Mutations in a minibinder against a DUF4189 domain-containing protein

Target, a DUF4189 domain-containing protein from Hyphomicrobiales: MRHLAVALPLLWLADATAPAVKPRILAGPEIIAAFEGKTVAGAYADGLAVKETYAVGGAITYWDPRGEDTGNWSVMNNLFCTFYSSMAGGCFRVVQVSANCFDYYAMTTSPEEALNPTGKSAYTARASVQGMASTCPDELQA

Starting binder, 84 residues: MIDTSGYTDEQKRAVFRSLMRRLKEKIAAGEIDDESSSLYQQAFQLLIVLDLDPDLLAQQREVRRLAREKFPDRPRSGFSAALR

Folding the sequences together gives this model.
Amino acid sequence: MRHLAVALPLLWLADATAPAVKPRILAGPEIIAAFEGKTVAGAYADGLAVKETYAVGGAITYWDPRGEDTGNWSVMNNLFCTFYSSMAGGCFRVVQVSANCFDYYAMTTSPEEALNPTGKSAYTARASVQGMASTCPDELQA
Amino acid sequence: MIDTSGYTDEQKRAVFRSLMRRLKEKIAAGEIDDESSSLYQQAFQLLIVLDLDPDLLAQQREVRRLAREKFPDRPRSGFSAALR
Repeated sequence: MRHLAVALPLLWLADATAPAVKPRILAGPEIIAAFEGKTVAGAYADGLAVKETYAVGGAITYWDPRGEDTGNWSVMNNLFCTFYSSMAGGCFRVVQVSANCFDYYAMTTSPEEALNPTGKSAYTARASVQGMASTCPDELQA
Repeated sequence: MIDTSGYTDEQKRAVFRSLMRRLKEKIAAGEIDDESSSLYQQAFQLLIVLDLDPDLLAQQREVRRLAREKFPDRPRSGFSAALR
């Protein structure tokens, strides 16, 4: 290949700055695969720390600096739903933004906005699965 | 948990409004228990089935506001208390 062939391989190799994983909305089975039996840790968009454990069988435990809660998680119509004995919770669209980073959007957020948020920290919460290194983007911490 | 799979959309809306009324009564009474949590979850199921009807969403947001006013010391469980 002449000069153009060098450009083609270089473009493919030079694309090393491309993200490792494009943001994508998880379907219900993918949410289960990512979260079932796992603990996630992260923060709400305003910076408040949060941790949740999604037990096999549907039990959930929740923690933030003000206390703990318990309840159930489930998947409904490709939404991740959490409901607690304190009459709290909701349903969320889950976006995987990188290999170990997940953004939770309220179900009222359109798929288009969830994939292409118009502002920093448009998600409700951002978390990663414990036991693996977080891959949450640094530029979203502002 | 009420199974509404055979209901018309208007019947589902009527169930939703009944759930909202019952939740407001329990909140006003200071009663958060397994029943109030079950009613809250059923309302979300109906919202999803009714394609996030804006009028029903507004009613559910009002119930959340009343709960936050009545019980301000609760943790922000399940991202529901997030400021957005």

The site spans target strands and their adjoining loops. Binder helix 2 lies across a largely hydrophobic patch formed by target M76, L79, F83, M87, C91 and M107. The binder's C-terminal loop reaches a more aromatic and charged surface around target Y44, D46, Y62 and R66. All structures and outcomes here are computed, not measured. Each mutant is built from and compared with the template, the best design so far.

1. The mutations are I to M at position 48 and R to L at 76. In helix 2, I48 contacts target M76, N77, L79, C91 and M107, while loop residue R76 forms a salt bridge with target D46. Predicted affinity relative to the template falls. Methionine loses target C91 and M107, and leucine only grazes target A88. Either lost packing or the lost charge pair could be responsible.

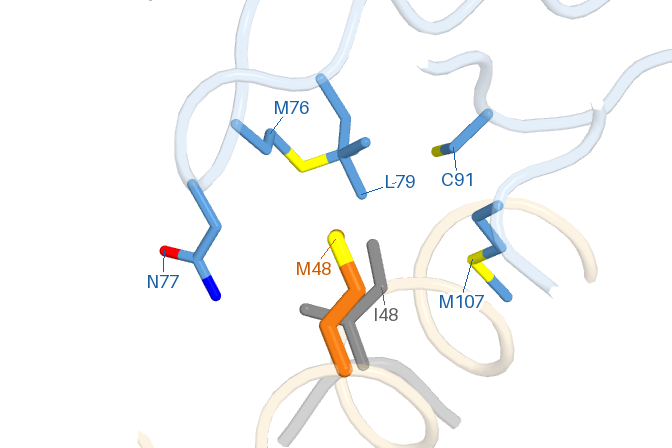
I (gray) to M (orange) at position 48, with target M76, N77, L79, C91 and M107 in blue. The close-ups each come from a single predicted structure, whose polar contacts are dashed; a bond that most other predictions lack is treated as absent in the text.

2. R to W at position 84 replaces the terminal residue, which hydrogen-bonds to the backbone of target S121 and A122. The computed outcome against the template is a wash. Tryptophan merely brushes target M87, suggesting those bonds contribute little.

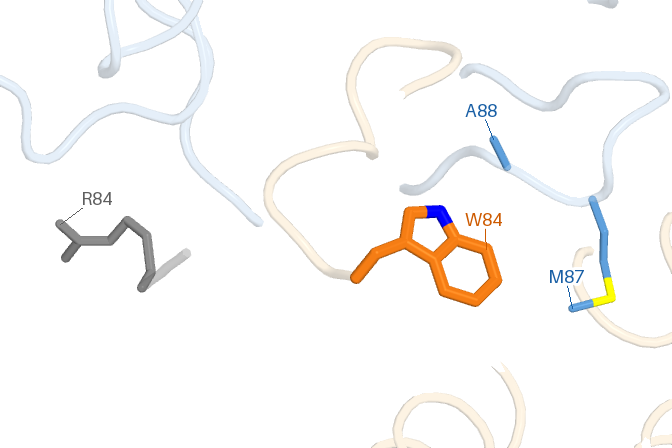
R to W at 84 near target M87 and A88, with the template overlaid on the new pose.

3. R to K at position 61, in helix 3, accompanies F to L at loop position 79. R61 grazes target T108, and F79 lies against target residues including Y44, F92 and Y104. The mutant is predicted to be just as able to bind. Lysine makes no stable contact, while leucine keeps those aromatic neighbors, which may suffice.

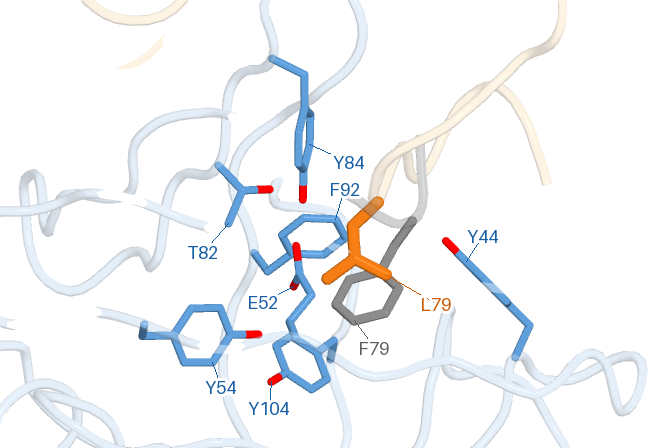
F to L at 79, with target Y44, E52, F92 and Y104.

4. Helix 2 receives Y to S at position 40 and F to Y at 44. Y40 contacts target F83, M87 and A88, and F44 covers target F83, G90, C91 and M107. Versus the template, this mutant is predicted to be the stronger binder, and both mutations carry forward. Serine makes little contact, tyrosine keeps phenylalanine's partners, and binder R64 gains a hydrogen bond to the target G89 backbone. Reduced crowding or the hydroxyl at 44 may help, but neither is isolated.

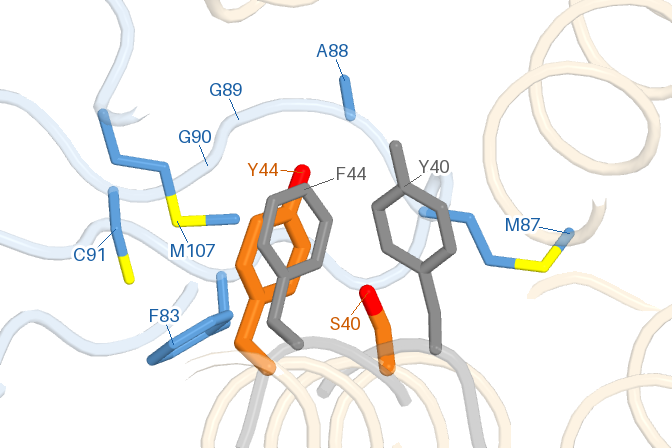
Y to S at 40 and F to Y at 44, with target F83, M87, C91 and M107.

5. D to N at position 33 joins S to Y at 36, around the start of helix 2. D33 skims target S85, while S36 hydrogen-bonds to that residue's backbone and touches target M87. The mutant keeps its modelled affinity. Binder N33 bonds to target S85, backbone to backbone, and tyrosine meets target A88. Contacts lost elsewhere with target S86 and M87 may offset these additions.

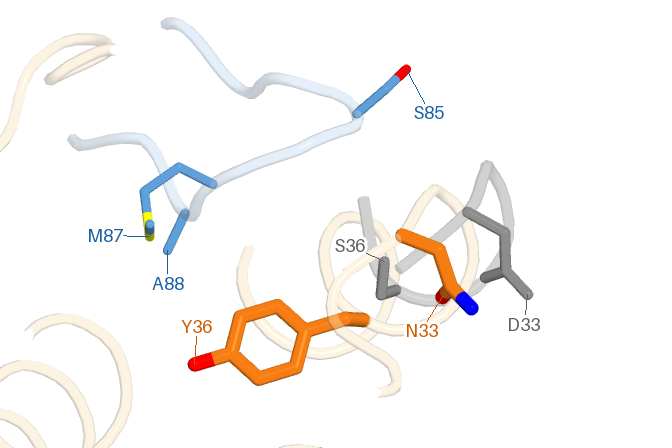
D to N at 33 and S to Y at 36, with target S85, M87 and A88.

6. The mutations are S to A at position 36, L to I at 52 and R to K at 74. S36 bonds to target S85, loop residue L52 touches target M107 and T108, and R74 contacts target R66 and S86. The binder is expected to bind less tightly. Lysine preserves its contacts, so alanine's lost hydrogen bond or isoleucine's loss of target T108 is a likelier cause.

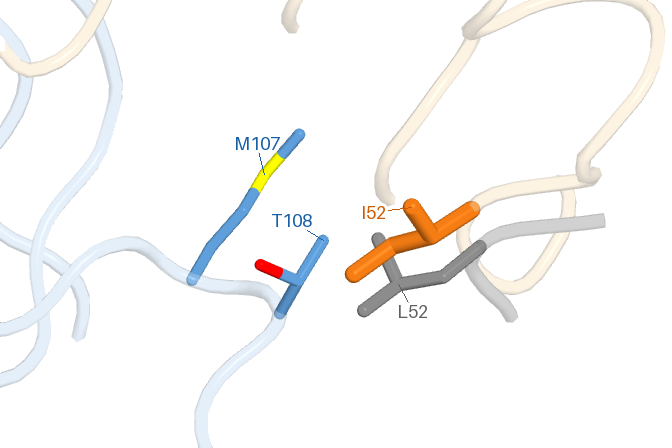
L to I at 52, with target M107 and T108.

7. I to A at position 32 shortens a loop side chain resting against target S85 and S86. Predicted affinity rises, and this mutant becomes the template. Alanine scarcely reaches either serine, while binder R74 gains a hydrogen bond to target S85. A small residue may let this polar target loop settle more comfortably.

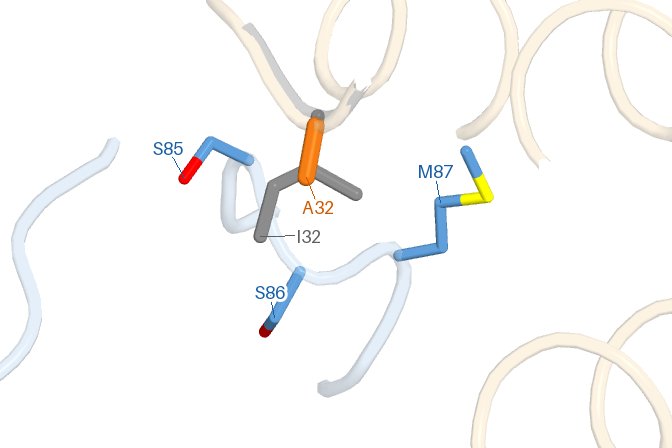
I to A at 32, with target S85, S86 and M87.

8. Y to F at position 44 is paired with L to K at 52. Both old residues contact target M107, with the tyrosine also covering target F83, G90 and C91. The computed outcome is a loss. Packing partners persist, but lysine sits near positively charged target R93. Repulsion, the missing hydroxyl or both could explain the result.

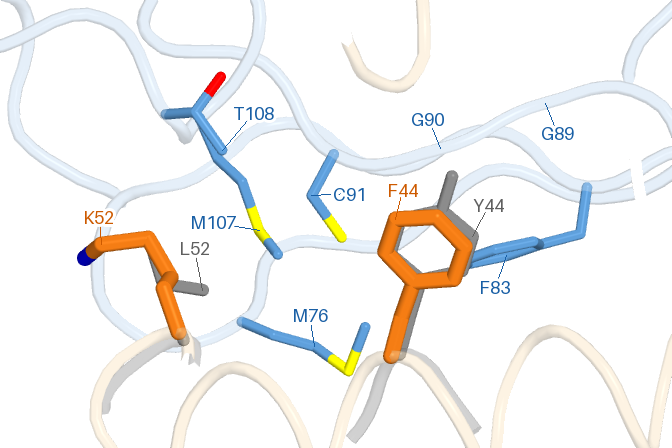
Y to F at 44 and L to K at 52, with target F83, C91, M107 and T108.

9. Y to W at position 44 enlarges the ring lying over target F83, G90, C91 and M107. The mutation is predicted to leave the binder far less able to bind. Tryptophan loses target C91, and neighboring binder L47 loses target M107. The larger ring probably fits this patch poorly.

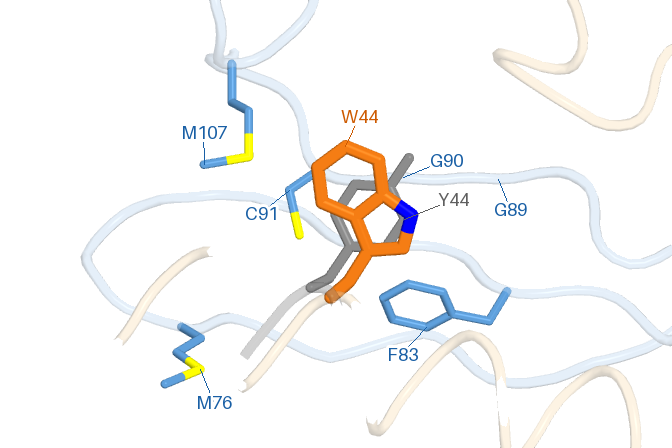
Y to W at 44, with target F83, G90, C91 and M107.

10. This mutant combines D to K at position 33, I to L at 48 and A to L at 81. D33 grazes target S85, I48 contacts target M76, N77 and L79, and A81 touches target D46. It is modelled as much the weaker binder. Positions 33 and 48 keep their partners, while 81 loses its contact. These modest changes do not explain so large a drop.

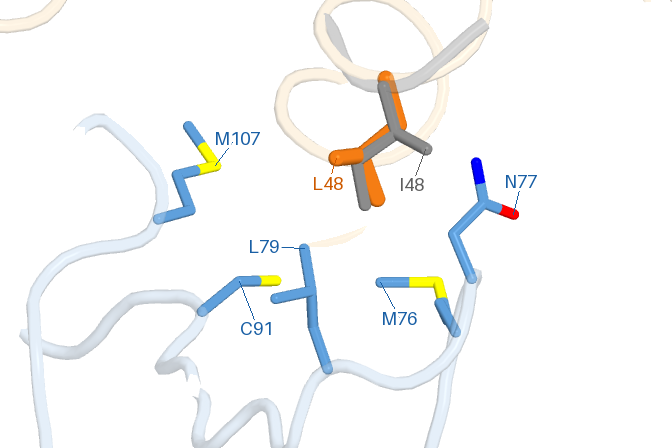
I to L at 48, with target M76, N77 and L79.

11. The mutations are S to M at position 40, A to V at 67 and A to D at 82. S40 skims target F83 and M87, A67 in helix 3 touches target M87, and loop residue A82 has no stable partner. The mutant gains predicted affinity and becomes the template. Methionine rests against target F83 and M87, and valine retains target M87. Aspartate hydrogen-bonds to the target C91 backbone and contacts target F92. Fuller hydrophobic packing and a newly anchored tail may both contribute.

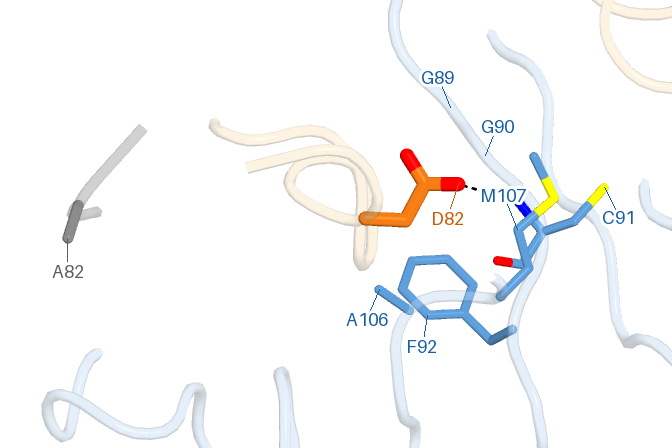
A to D at 82 near target C91 and F92, with the previous template overlaid on the new pose.

12. D to Q at position 73 neutralizes a loop residue that forms a salt bridge with target R66. The binder is expected to bind about as tightly as the template. Glutamine finds no lasting partner, so the bridge appears dispensable.

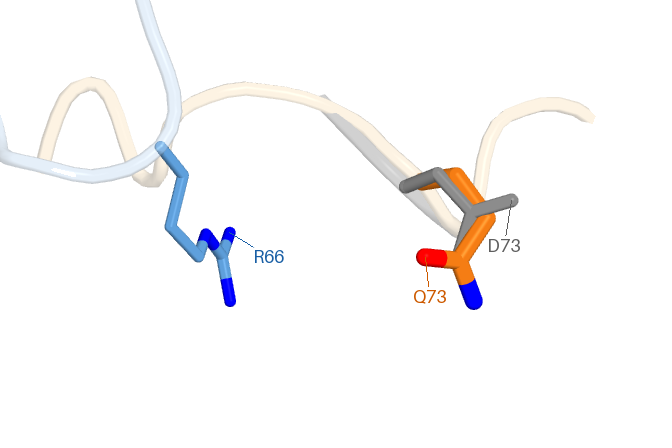
D to Q at 73, with target R66.

13. D to N at position 33 accompanies R to Y at 64, in helix 3. The old residues hydrogen-bond to the backbones of target S85 and G89, respectively. Predicted affinity stays level. Both bonds survive, which may explain the tolerance. Tyrosine also touches target A88, while binder D82 loses target F92.

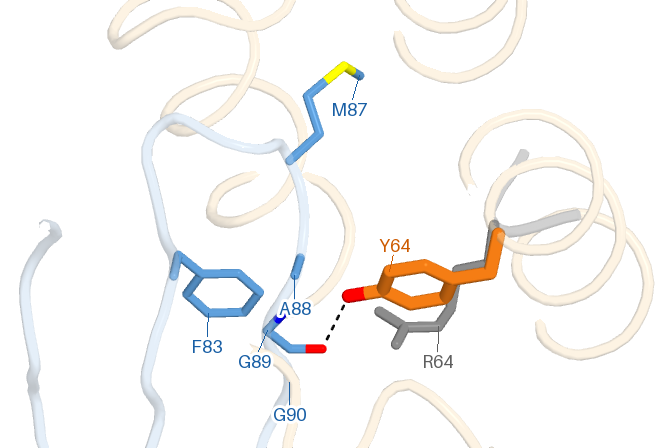
R to Y at 64, with target F83, A88 and G89.

14. The mutations are I to M at position 27, L to P at 47 and D to K at 73. I27 in helix 1 touches target M87, L47 touches target M107, and D73 pairs with target R66. The computed outcome is a large loss. No reliable bound structure emerges, so the new contacts are unknown. Proline may disrupt helix 2, and lysine may repel target R66.

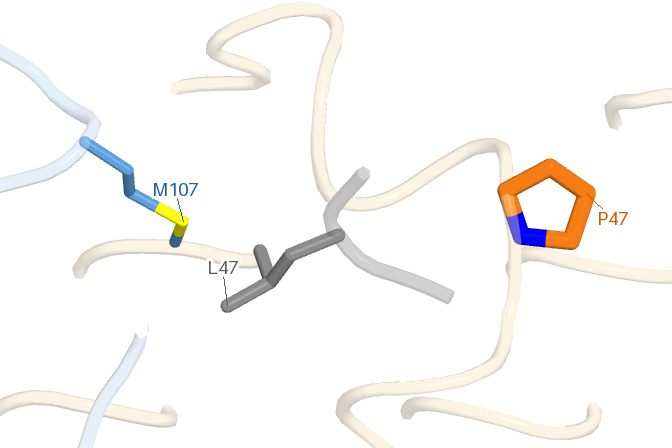
L to P at 47 near target M107, with the mutant overlaid on the template's pose.

15. The loops receive A to V at position 32, L to I at 52 and F to I at 79. A32 contacts target S86 and M87, L52 contacts target M107 and T108, and F79 now lacks a stable partner. This mutant is predicted to be far less able to bind. Valine keeps its partners and I79 grazes target A88, but binder I52 and L57 both lose target T108. That loss echoes mutant 6, although added bulk at 32 may also matter.

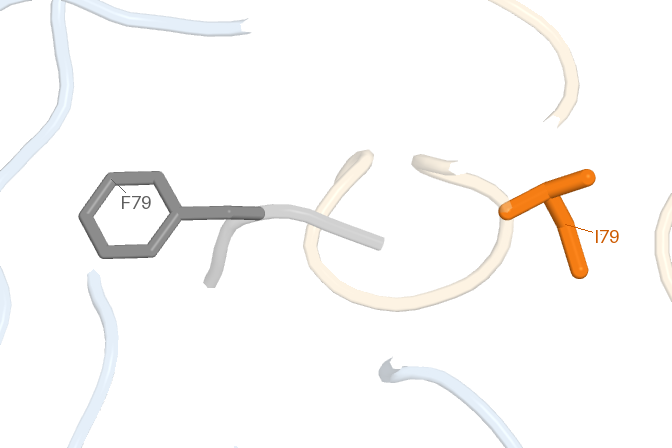
F to I at 79, with the template overlaid on the new pose and no target residue near enough to draw.

16. The mutations are S to W at position 37, R to Y at 76 and F to I at 79. S37 in helix 2 bonds to the target Y84 backbone, R76 pairs with target D46, and F79 is unengaged. The mutant is modelled as the weaker binder. Tryptophan spreads over target G71, N72 and F83 to S85, tyrosine retains target Y44 and L48, and isoleucine reaches target Y104 and A125. The added packing apparently cannot replace the lost hydrogen bond and salt bridge.

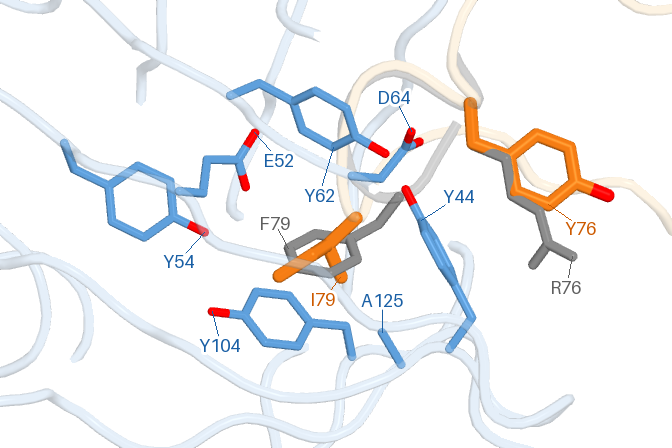
R to Y at 76 and F to I at 79, with target Y44, D64, Y104 and A125.

17. F to R at position 79 puts a charge on a loop residue with no persistent target contact. The mutant keeps its predicted affinity. Arginine is likewise unengaged, suggesting that this side chain contributes little in the current template.

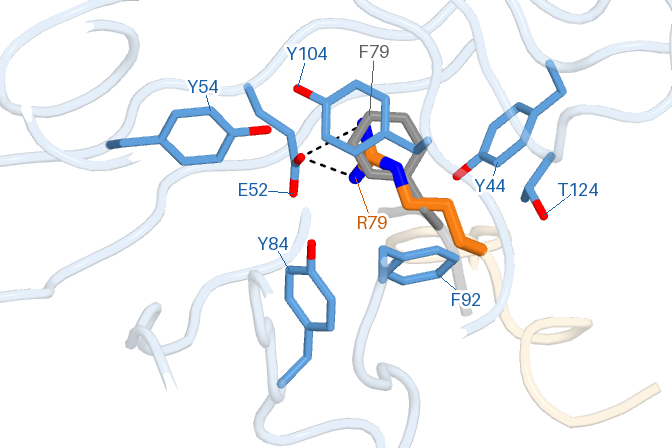
F to R at 79, with target Y44, E52, F92 and Y104.

18. L to M at position 52 changes the loop residue against target M107 and T108. The binder is expected to bind about as tightly as the template, which is retained. Methionine keeps both contacts, probably because it offers similar hydrophobicity and enough reach.

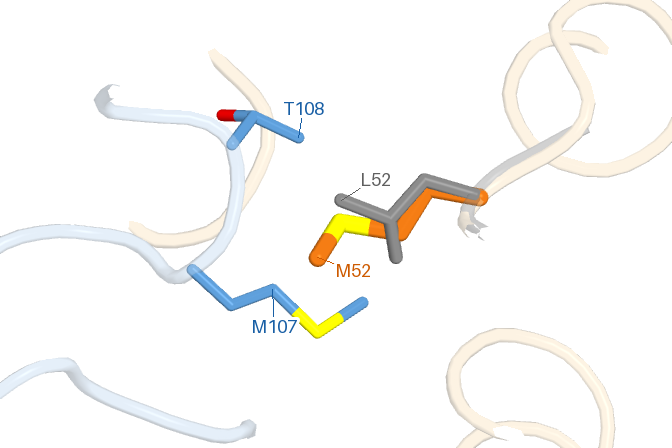
L to M at 52, with target M107 and T108.

The best design overall is mutant 11: MIDTSGYTDEQKRAVFRSLMRRLKEKIAAGEADDESSSLMQQAYQLLIVLDLDPDLLAQQREVRRLVREKFPDRPRSGFSADLR

Relative to the start, it carries I to A at 32, Y to M at 40, F to Y at 44, A to V at 67 and A to D at 82. It is predicted to bind far better, with a confidently modelled interface.

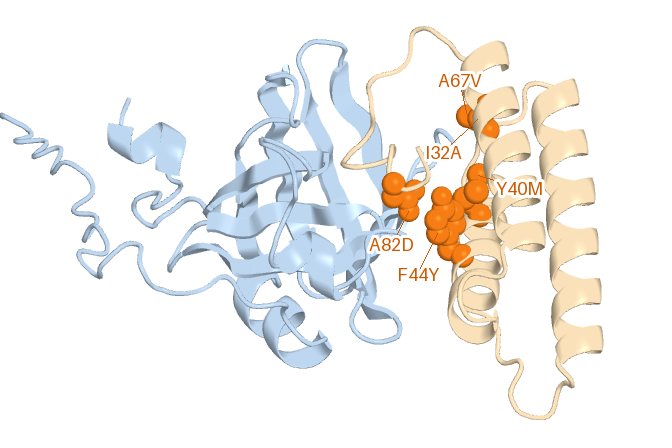
The final complex, with the target pale blue, the binder pale orange and the changed side chains as orange spheres.

The predictions favor a largely hydrophobic helix 2 face over target M76, F83, M87, C91 and M107, with methionine at binder position 40, tyrosine at 44, leucine at 47 and isoleucine at 48. Around it, they favor a small residue at 32 and leucine or methionine at 52 to reach target T108. The preferred polar anchors are binder S37 and D82 on the target backbone and binder R76 against target D46. Many of these preferences rest on combined mutations. Binder positions 73, 79 and 84 each tolerate a substantial substitution. The predictions argue most directly against tryptophan at 44 and isoleucine at 32, and less directly against isoleucine or lysine at 52, proline within helix 2 and removal of the charge at 76.